Side-chain substitutions in a minibinder against a DUF5615 family PIN-like protein

The target is a bacterial DUF5615 family PIN-like protein.

Target sequence: MKLLFDQNISPRLVRRLADIYADSIHIREIGLRDADDSVIWDYAKLHDFTIVSKDSDFQQRSLLYGSPPKFIWLRVGN

Starting binder sequence: MEEDSEERRRRKLYIIIIGAQMNYKNLKRLIKVLLEQYDVYPDPDRIYFKFKREGGLDIVEVEVEVEA

This is the structural model for those sequences.
């Protein structure tokens, strides 16, 4: 499984998790740090990434369009 | 005291995984590493998993109990 980390998640996690999530990348590595969520969604679907983000838009897209891509939604905070 | 447990001292954090086909051991490590980004260091024994299916999607709800 490959993870695509959104811009607000530390890029160091790519290295820290490389033993269990090989080929994972941070969004800045593919030049999409300022891209619309639809572009990120389509990229993840095309390349078989699981999105990791705090953004609720990806959860809404999952409900509307289904999987793939898979999504890990971080609801950390009030 | 009016709240012997201020909500800041005991928080529940939620992580929602959609389309999950994940190894739970690797998932626990992923959760730990992600939460450290927010200075949250969960007790492994206070990470709870709930499986459900909605609209043909496999969903894992992860509840993490932390001290504020």
């Amino acid at each position: 499984m490959k993870l695509l980390f959104d811009q607000n998640i530390s890029p160091r996690l790519v290295r820290r998790l490389a033993d269990i999530y090989a080929d994972s990348i941070h969004i800045r590595e593919i030049g999409l740090r300022d891209a619309d969520d639809s572009v990120i969604w389509d990229y993840a679907k095309l390349h078989d990434f699981t999105i990791v983000s705090k953004d609720s838009d990806f959860q809404q897209r999952s409900l509307l369009y289904g999987s793939p891509p898979k999504f890990i939604w971080l609801r950390v905070g009030n | 005291m009016e709240e012997d447990s201020e909500e800041r001292r005991r928080r529940k954090l939620y992580i929602i995984i959609i389309g999950a086909q994940m190894n739970y051991k690797n998932l626990k490590r992923l959760i730990k590493v992600l939460l450290e980004q927010y200075d949250v260091y969960p007790d492994p024994d206070r990470i709870y998993f709930k499986f459900k299916r909605e609209g043909g999607l496999d969903i894992v709800e992860v509840e993490v109990e932390v001290e504020a």

All structures and outcomes here are computed predictions, and none is a laboratory measurement.

The first candidate, I15K+I18L, alters the binder's first strand, where Ile15 packs on target Leu74 and Ile18 meets target Gln59 and Ser62 while pairing with the Phe71 backbone. Predicted engagement with the target fades. Lys15 sits near target Arg75, Leu18 shifts to target Ile72, and the backbone hydrogen bonds along the strand are lost. Charge repulsion may help pry the strands apart.

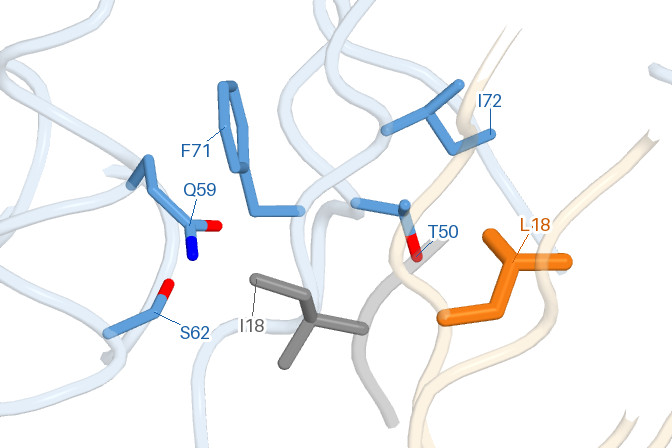
I18L with target Gln59, Ser62, Phe71 and Ile72, showing the old side chain in gray, the new one in orange and target residues in blue. Here and below, any dashes link polar atoms that lie close in one sampled model; the discussion ignores those that don't recur across predictions.

R11D+Y14L changes the same strand, where Arg11 grazes target Gly77 and Asn78 and Tyr14 pairs with the target Arg75 backbone. Modelled binding strength is about level with the baseline, which is retained. Asp11 makes no lasting contact, while Leu14 keeps the pairing and packs on Arg75. Neither original side chain appears essential.

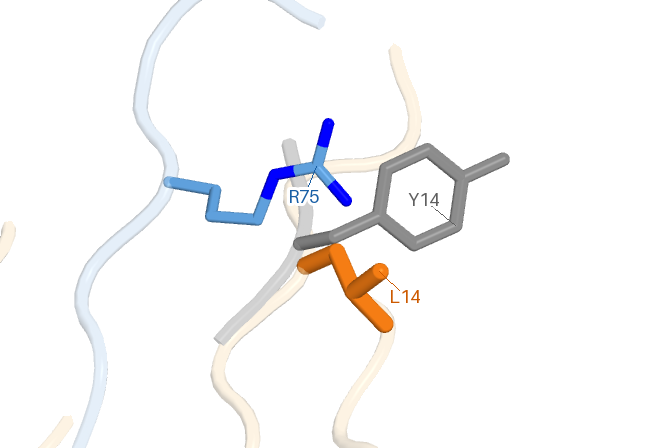
Y14L beside target Arg75.

I16A+Y38L replaces strand residue Ile16, which pairs with and packs on target Trp73, and helix residue Tyr38, which rests on target Lys54 and Val76. Computed affinity declines. Ala16 preserves its predecessor's contacts, but Leu38 hardly reaches either partner, so loss of the ring is the likelier cause.

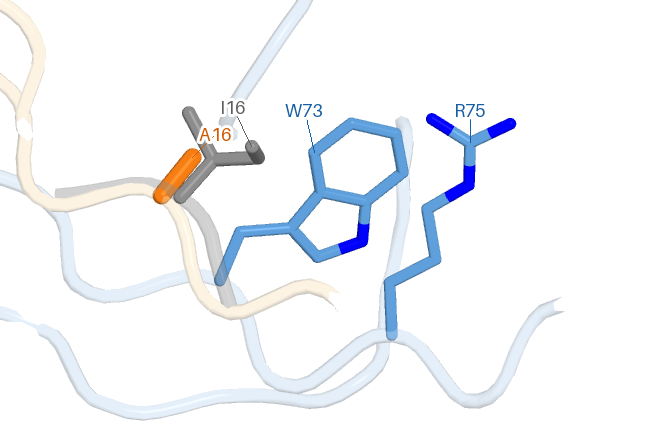
I16A with target Trp73 and Arg75.

E36D+K52R shortens Glu36, a helix residue salt-bridged to target Arg16, and exchanges Lys52, which lies on the second strand without stable target contact. The binder is expected to bind better, and this candidate becomes the baseline. Asp36 keeps the bridge, Arg52 stays off the interface, and binder Ala20 gains packing on target Lys70. These small differences do not clearly explain the gain.

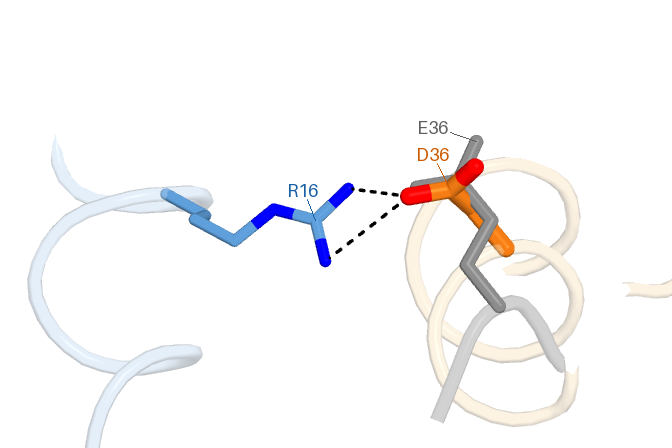
E36D beside target Arg16.

I17L+I18T changes Ile17, which packs on target Ile72, and Ile18, which now packs on target Gln59, Ser62 and Phe71. With both introduced, predicted affinity falls sharply. Leu17 still meets Ile72, whereas Thr18 loses the backbone bond to Phe71 and only brushes target Ser67 and Lys70. A smaller, more polar side chain probably anchors this end of the strand poorly.

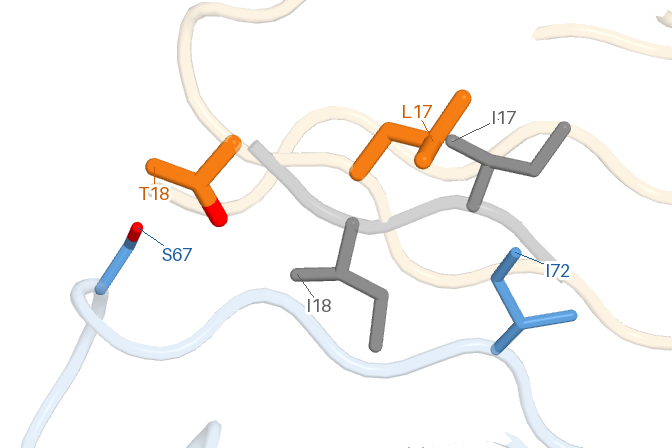
I18T and I17L with target Ser67 and Ile72, the old binder superimposed on the new pose.

K12H+I18D pairs a change at Lys12, a strand residue just reaching target Asn78, with an acid at the same Ile18 site. Engagement is predicted to weaken. His12 skims target Val76 and Gly77, while Asp18 leaves Phe71 to hydrogen-bond to target Ser67. Binder Tyr14 and Ile15 also lose their contacts, suggesting that the polar group draws the strand out of place.

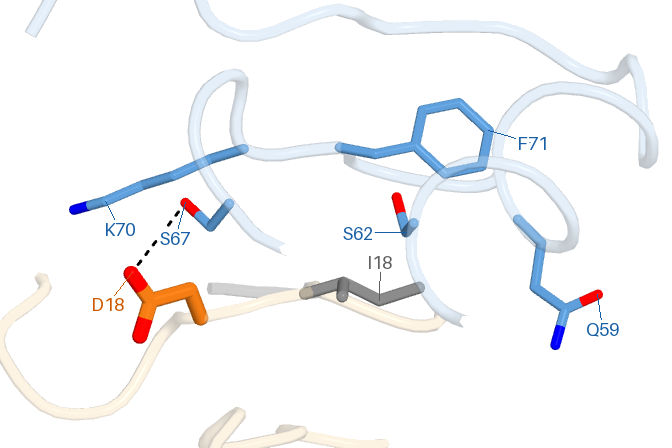
I18D with target Gln59, Ser62, Ser67, Lys70 and Phe71.

I16S+Q37E replaces Ile16, against target Trp73, and helix residue Gln37, against target Ser10. Computed binding strength is higher, making this the new baseline. Ser16 gives up packing but keeps the backbone bond. Glu37 hydrogen-bonds to Ser10, packs on target Leu13 and forms salt bridges with target Arg12 and Arg16. An acid facing this basic helix plausibly drives the gain, although neither substitution is tested alone.

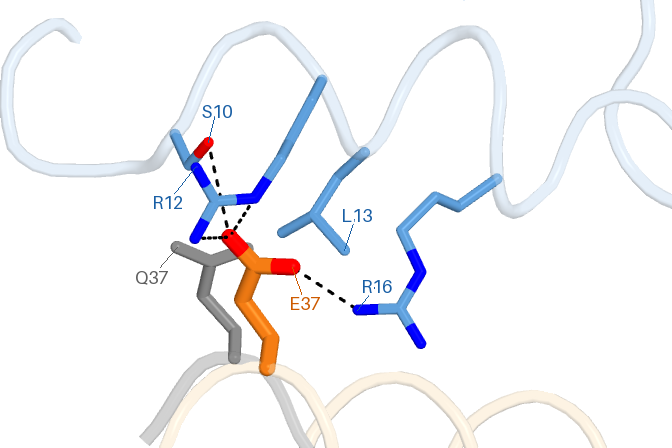
Q37E with target Ser10, Arg12, Leu13 and Arg16.

M22I+Y38Q alters Met22, a loop residue on target Met1, and Tyr38, on target Lys54 and Val76. Modelled affinity drops. Ile22 still meets Met1, and Gln38 hydrogen-bonds to Lys54 while touching Val76. The polar bond may be a poor exchange for a broad aromatic surface.

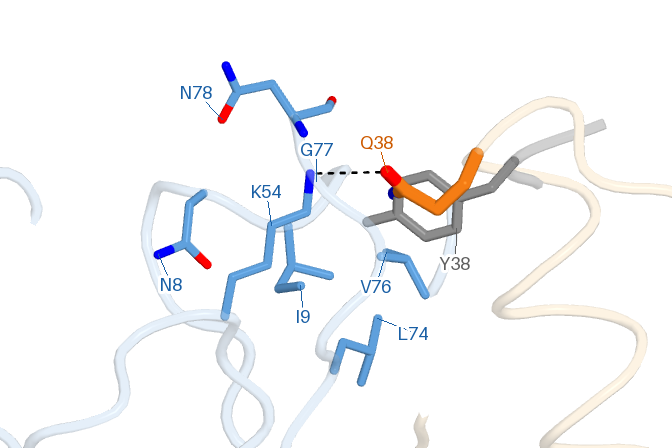
Y38Q with nearby target residues, including Lys54 and Val76.

Y38L+E61F again replaces Tyr38, together with Glu61, which has no persistent target contact from the third strand. The binder is predicted to bind much worse. Leu38 only grazes target Lys54, Phe61 finds no partner, and binder Leu34 and Glu54 lose packing on target Leu13 and Leu63, respectively. This again suggests a role for the ring, though Phe61 may contribute.

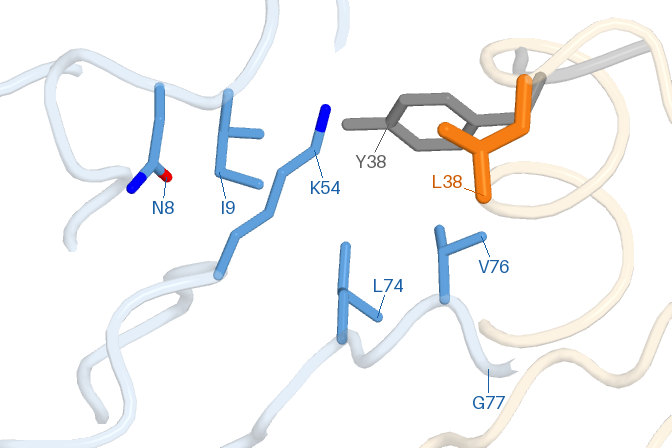
Y38L with nearby target residues, including Lys54 and Val76.

V40I+E61R changes loop residue Val40 and Glu61, neither in steady contact with the target. Predicted affinity falls steeply. Ile40 just reaches target Val76 and Arg61 engages nothing, so the contacts leave the loss unexplained. The charge reversal could be unfavorable opposite an arginine-rich target surface.

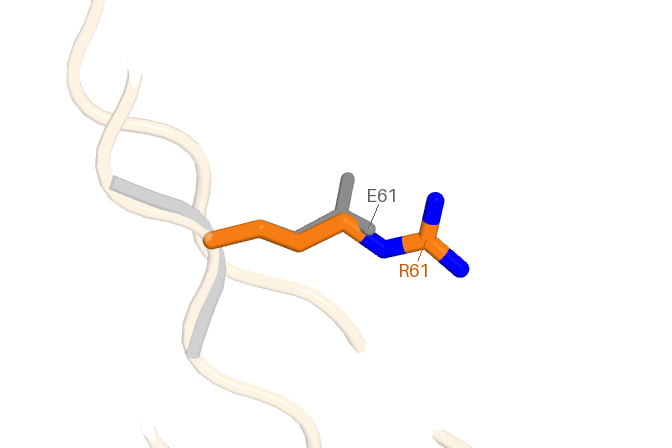
E61R, with no target residue close enough to draw.

I18T+A20V replaces Ile18, on target Gln59 and Phe71, and loop residue Ala20, on target Lys70. Engagement likely fades substantially in the model. Thr18 retains the backbone bond to Phe71 but not the packing, and Val20 comes away from Lys70. Backbone pairing alone seems insufficient here.

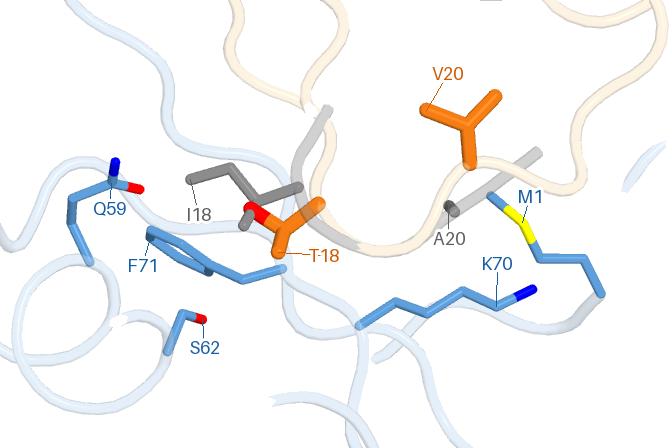
I18T and A20V with target Met1, Gln59, Ser62, Lys70 and Phe71.

I15S+E54K replaces Ile15, on target Leu74, and second-strand Glu54, on target Leu63. Predicted binding strength is far below the baseline. No reliable pose emerges, so new contacts cannot be assigned. Removing a hydrophobic side chain from the paired strand and reversing a charge are both possible causes.

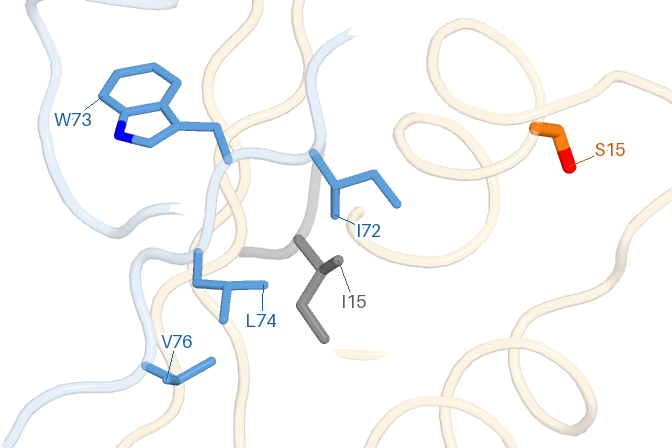
I15S with target Ile72, Trp73, Leu74 and Val76, the variant superimposed on the earlier design's pose.

I17L+I18T+A20V combines substitutions at the residues facing target Ile72, Phe71 and Lys70. Computed affinity declines markedly. Leu17 holds Ile72, Val20 packs on target Met1 and Lys70, and Thr18 hydrogen-bonds to target Gln59. These contacts apparently cannot compensate for the missing Ile18 packing.

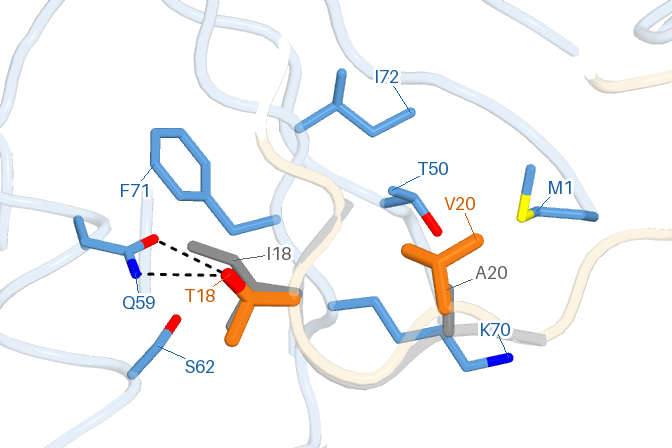
I18T and A20V with nearby target residues, including Met1, Gln59, Lys70 and Phe71.

S16L+A20F enlarges Ser16, paired with target Trp73, and Ala20, on target Lys70. The binder is expected to bind far less well. Leu16 packs on Trp73, but Phe20 finds no stable partner and binder Ile18 loses packing on target Phe71. A bulky ring in the loop may unsettle the neighboring strand end.

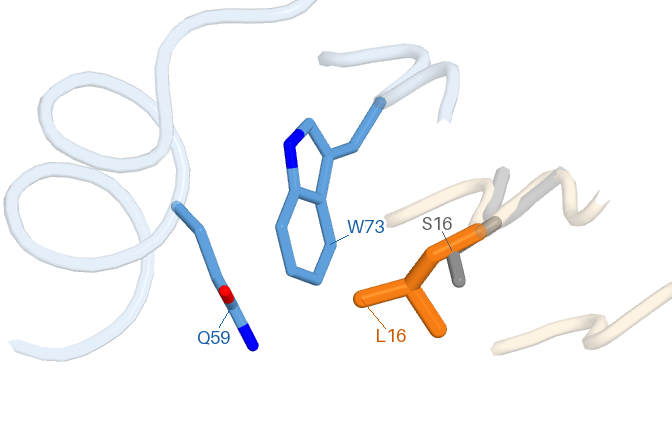
S16L with target Gln59 and Trp73.

I15V+I18T trims the isoleucines that pack on target Leu74 and on target Gln59 and Phe71. Modelled affinity falls considerably. Val15 keeps Leu74, while Thr18 trades packing for hydrogen bonds to target Ser62 and the Phe71 backbone. Thr18 is never tested alone, but its poor showing with different partners suggests that this site needs nonpolar bulk.

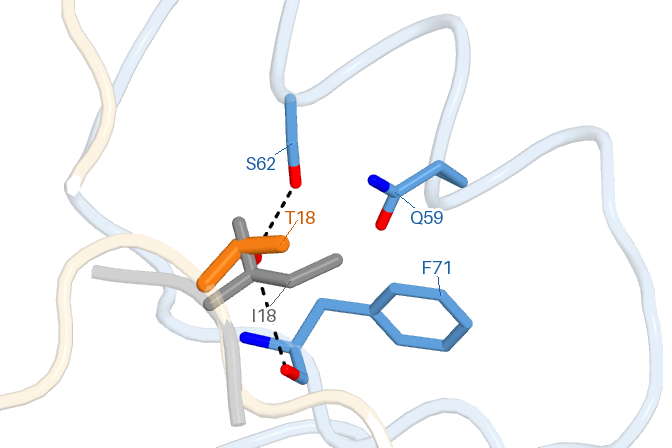
I18T with target Gln59, Ser62 and Phe71.

I17L+L30F+L34V alters Ile17, on target Ile72, and two helix residues: Leu30, on target Leu17 and Tyr21, and Leu34, on target Leu13 and Leu74. Predicted engagement intensifies, and the candidate becomes the baseline. Binder Leu17 keeps Ile72, Phe30 spans target Leu17, Ile72 and Leu74, and Val34 retains Leu74. The ring may fill the groove between the target's helix and strand, with valine making room, although the effects cannot be separated. Leu17 is evidently tolerated, which further implicates Thr18 in the earlier losses.

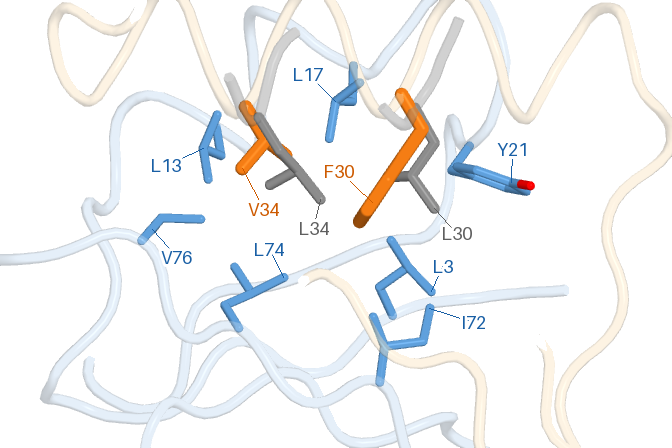
L30F and L34V with nearby target residues, including Leu13, Leu17, Tyr21, Ile72 and Leu74.

L13Q+E61Q replaces strand residue Leu13, on target Val76, and Glu61, which in this baseline forms a salt bridge with target Arg75. Computed binding strength is essentially unchanged, and the baseline stands. Gln13 keeps Val76 and hydrogen-bonds to the target Gly77 backbone, while Gln61 hydrogen-bonds to Arg75. Similar reach and replacement polar bonds probably preserve the fit.

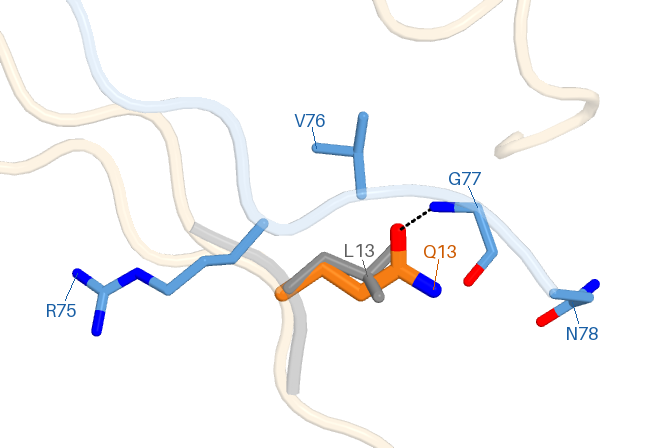
L13Q with target Arg75, Val76, Gly77 and Asn78.

N26R+V33R+L35D adds charges to the helix, where Asn26 meets target Ile20, Val33 packs on target Arg16 and Leu17, and Leu35 grazes target Val76. Predicted affinity declines steeply. Arg26 hydrogen-bonds to the Ile20 backbone, Arg33 bridges to target Asp19, and Asp35 bridges to Arg16. However, binder Leu13, Ile18 and Met22 each lose packing, suggesting that the charged groups are accommodated at the expense of the wider fit.

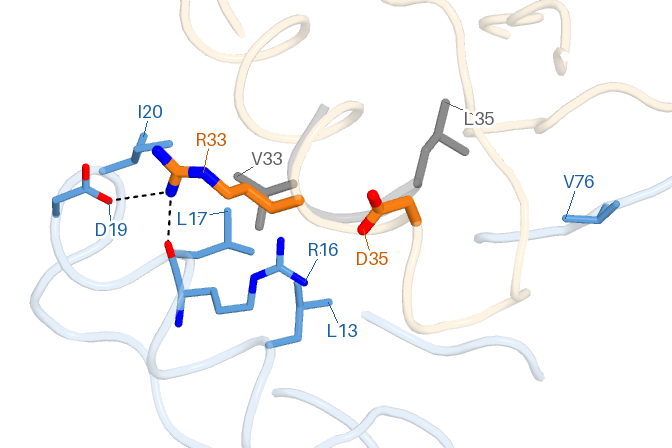
V33R and L35D with nearby target residues, including Arg16, Leu17, Asp19 and Val76.

L17S+E37D shortens binder Leu17, on target Ile72, and Glu37, which engages target Ser10, Arg12, Leu13 and Arg16. The binder is predicted to bind much worse. Ser17 loses Ile72, and Asp37 keeps Arg12 and Leu13 but misses Ser10 and Arg16. Binder Leu13 and Ile15 also lose their packing. Reduced hydrophobic contact and shorter acidic reach may both contribute.

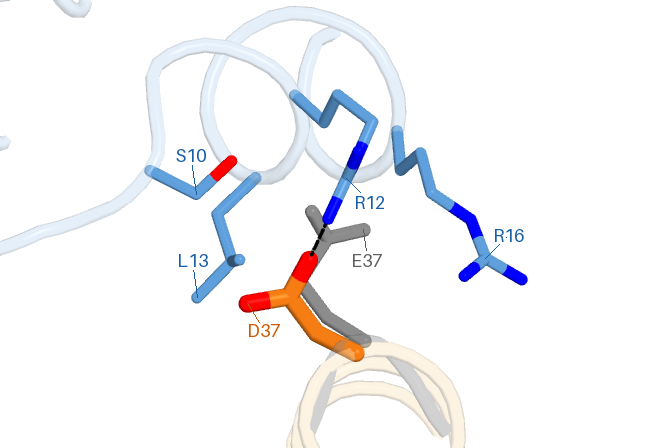
E37D with target Ser10, Arg12, Leu13 and Arg16.

The best design overall carries I16S+I17L+L30F+L34V+E36D+Q37E+K52R. It has a confidently modelled interface and is predicted to bind far better than the starting binder.

Final binder sequence: MEEDSEERRRRKLYISLIGAQMNYKNLKRFIKVVLDEYDVYPDPDRIYFKFRREGGLDIVEVEVEVEA

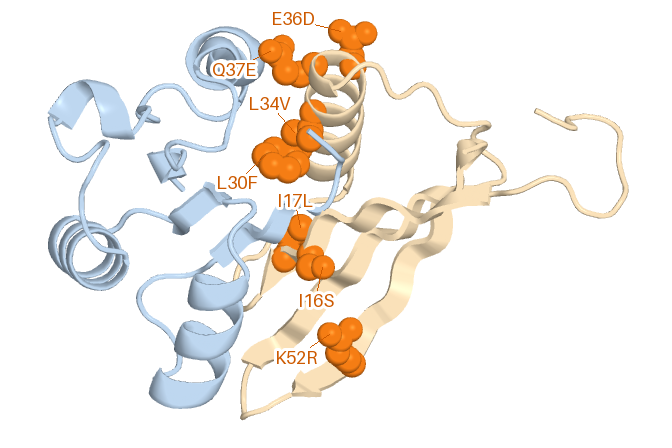
The final complex, with the target in pale blue, the binder in pale orange and side chains that differ from the start as orange spheres.

Against this target, the predictions favor a binder strand that pairs through positions 14, 16 and 18 with target Arg75, Trp73 and Phe71. They favor hydrophobic side chains along it, namely Ile15 on target Leu74, leucine or isoleucine at 17 on target Ile72, and Ile18 on target Gln59 and Phe71, followed by a small Ala20. Position 16 accepts serine, which in the final model also hydrogen-bonds to target Arg75. On the binder helix, they favor Phe30 with Val34 over the target's hydrophobic groove, Tyr38 on target Lys54 and Val76, and Asp36 and the longer Glu37 facing target Arg16 and Arg12.

Binder positions 11, 13 and 14 appear more permissive, and position 61 accepts glutamate or glutamine. Because substitutions are always tested in combination, individual assignments remain inferences. The predictions disfavor polar residues at binder positions 15, 17 and 18, larger ones at 20, loss of the ring at 38, and charge reversal at 54 or 61, and they give little reward for new polar bonds gained at the cost of packing.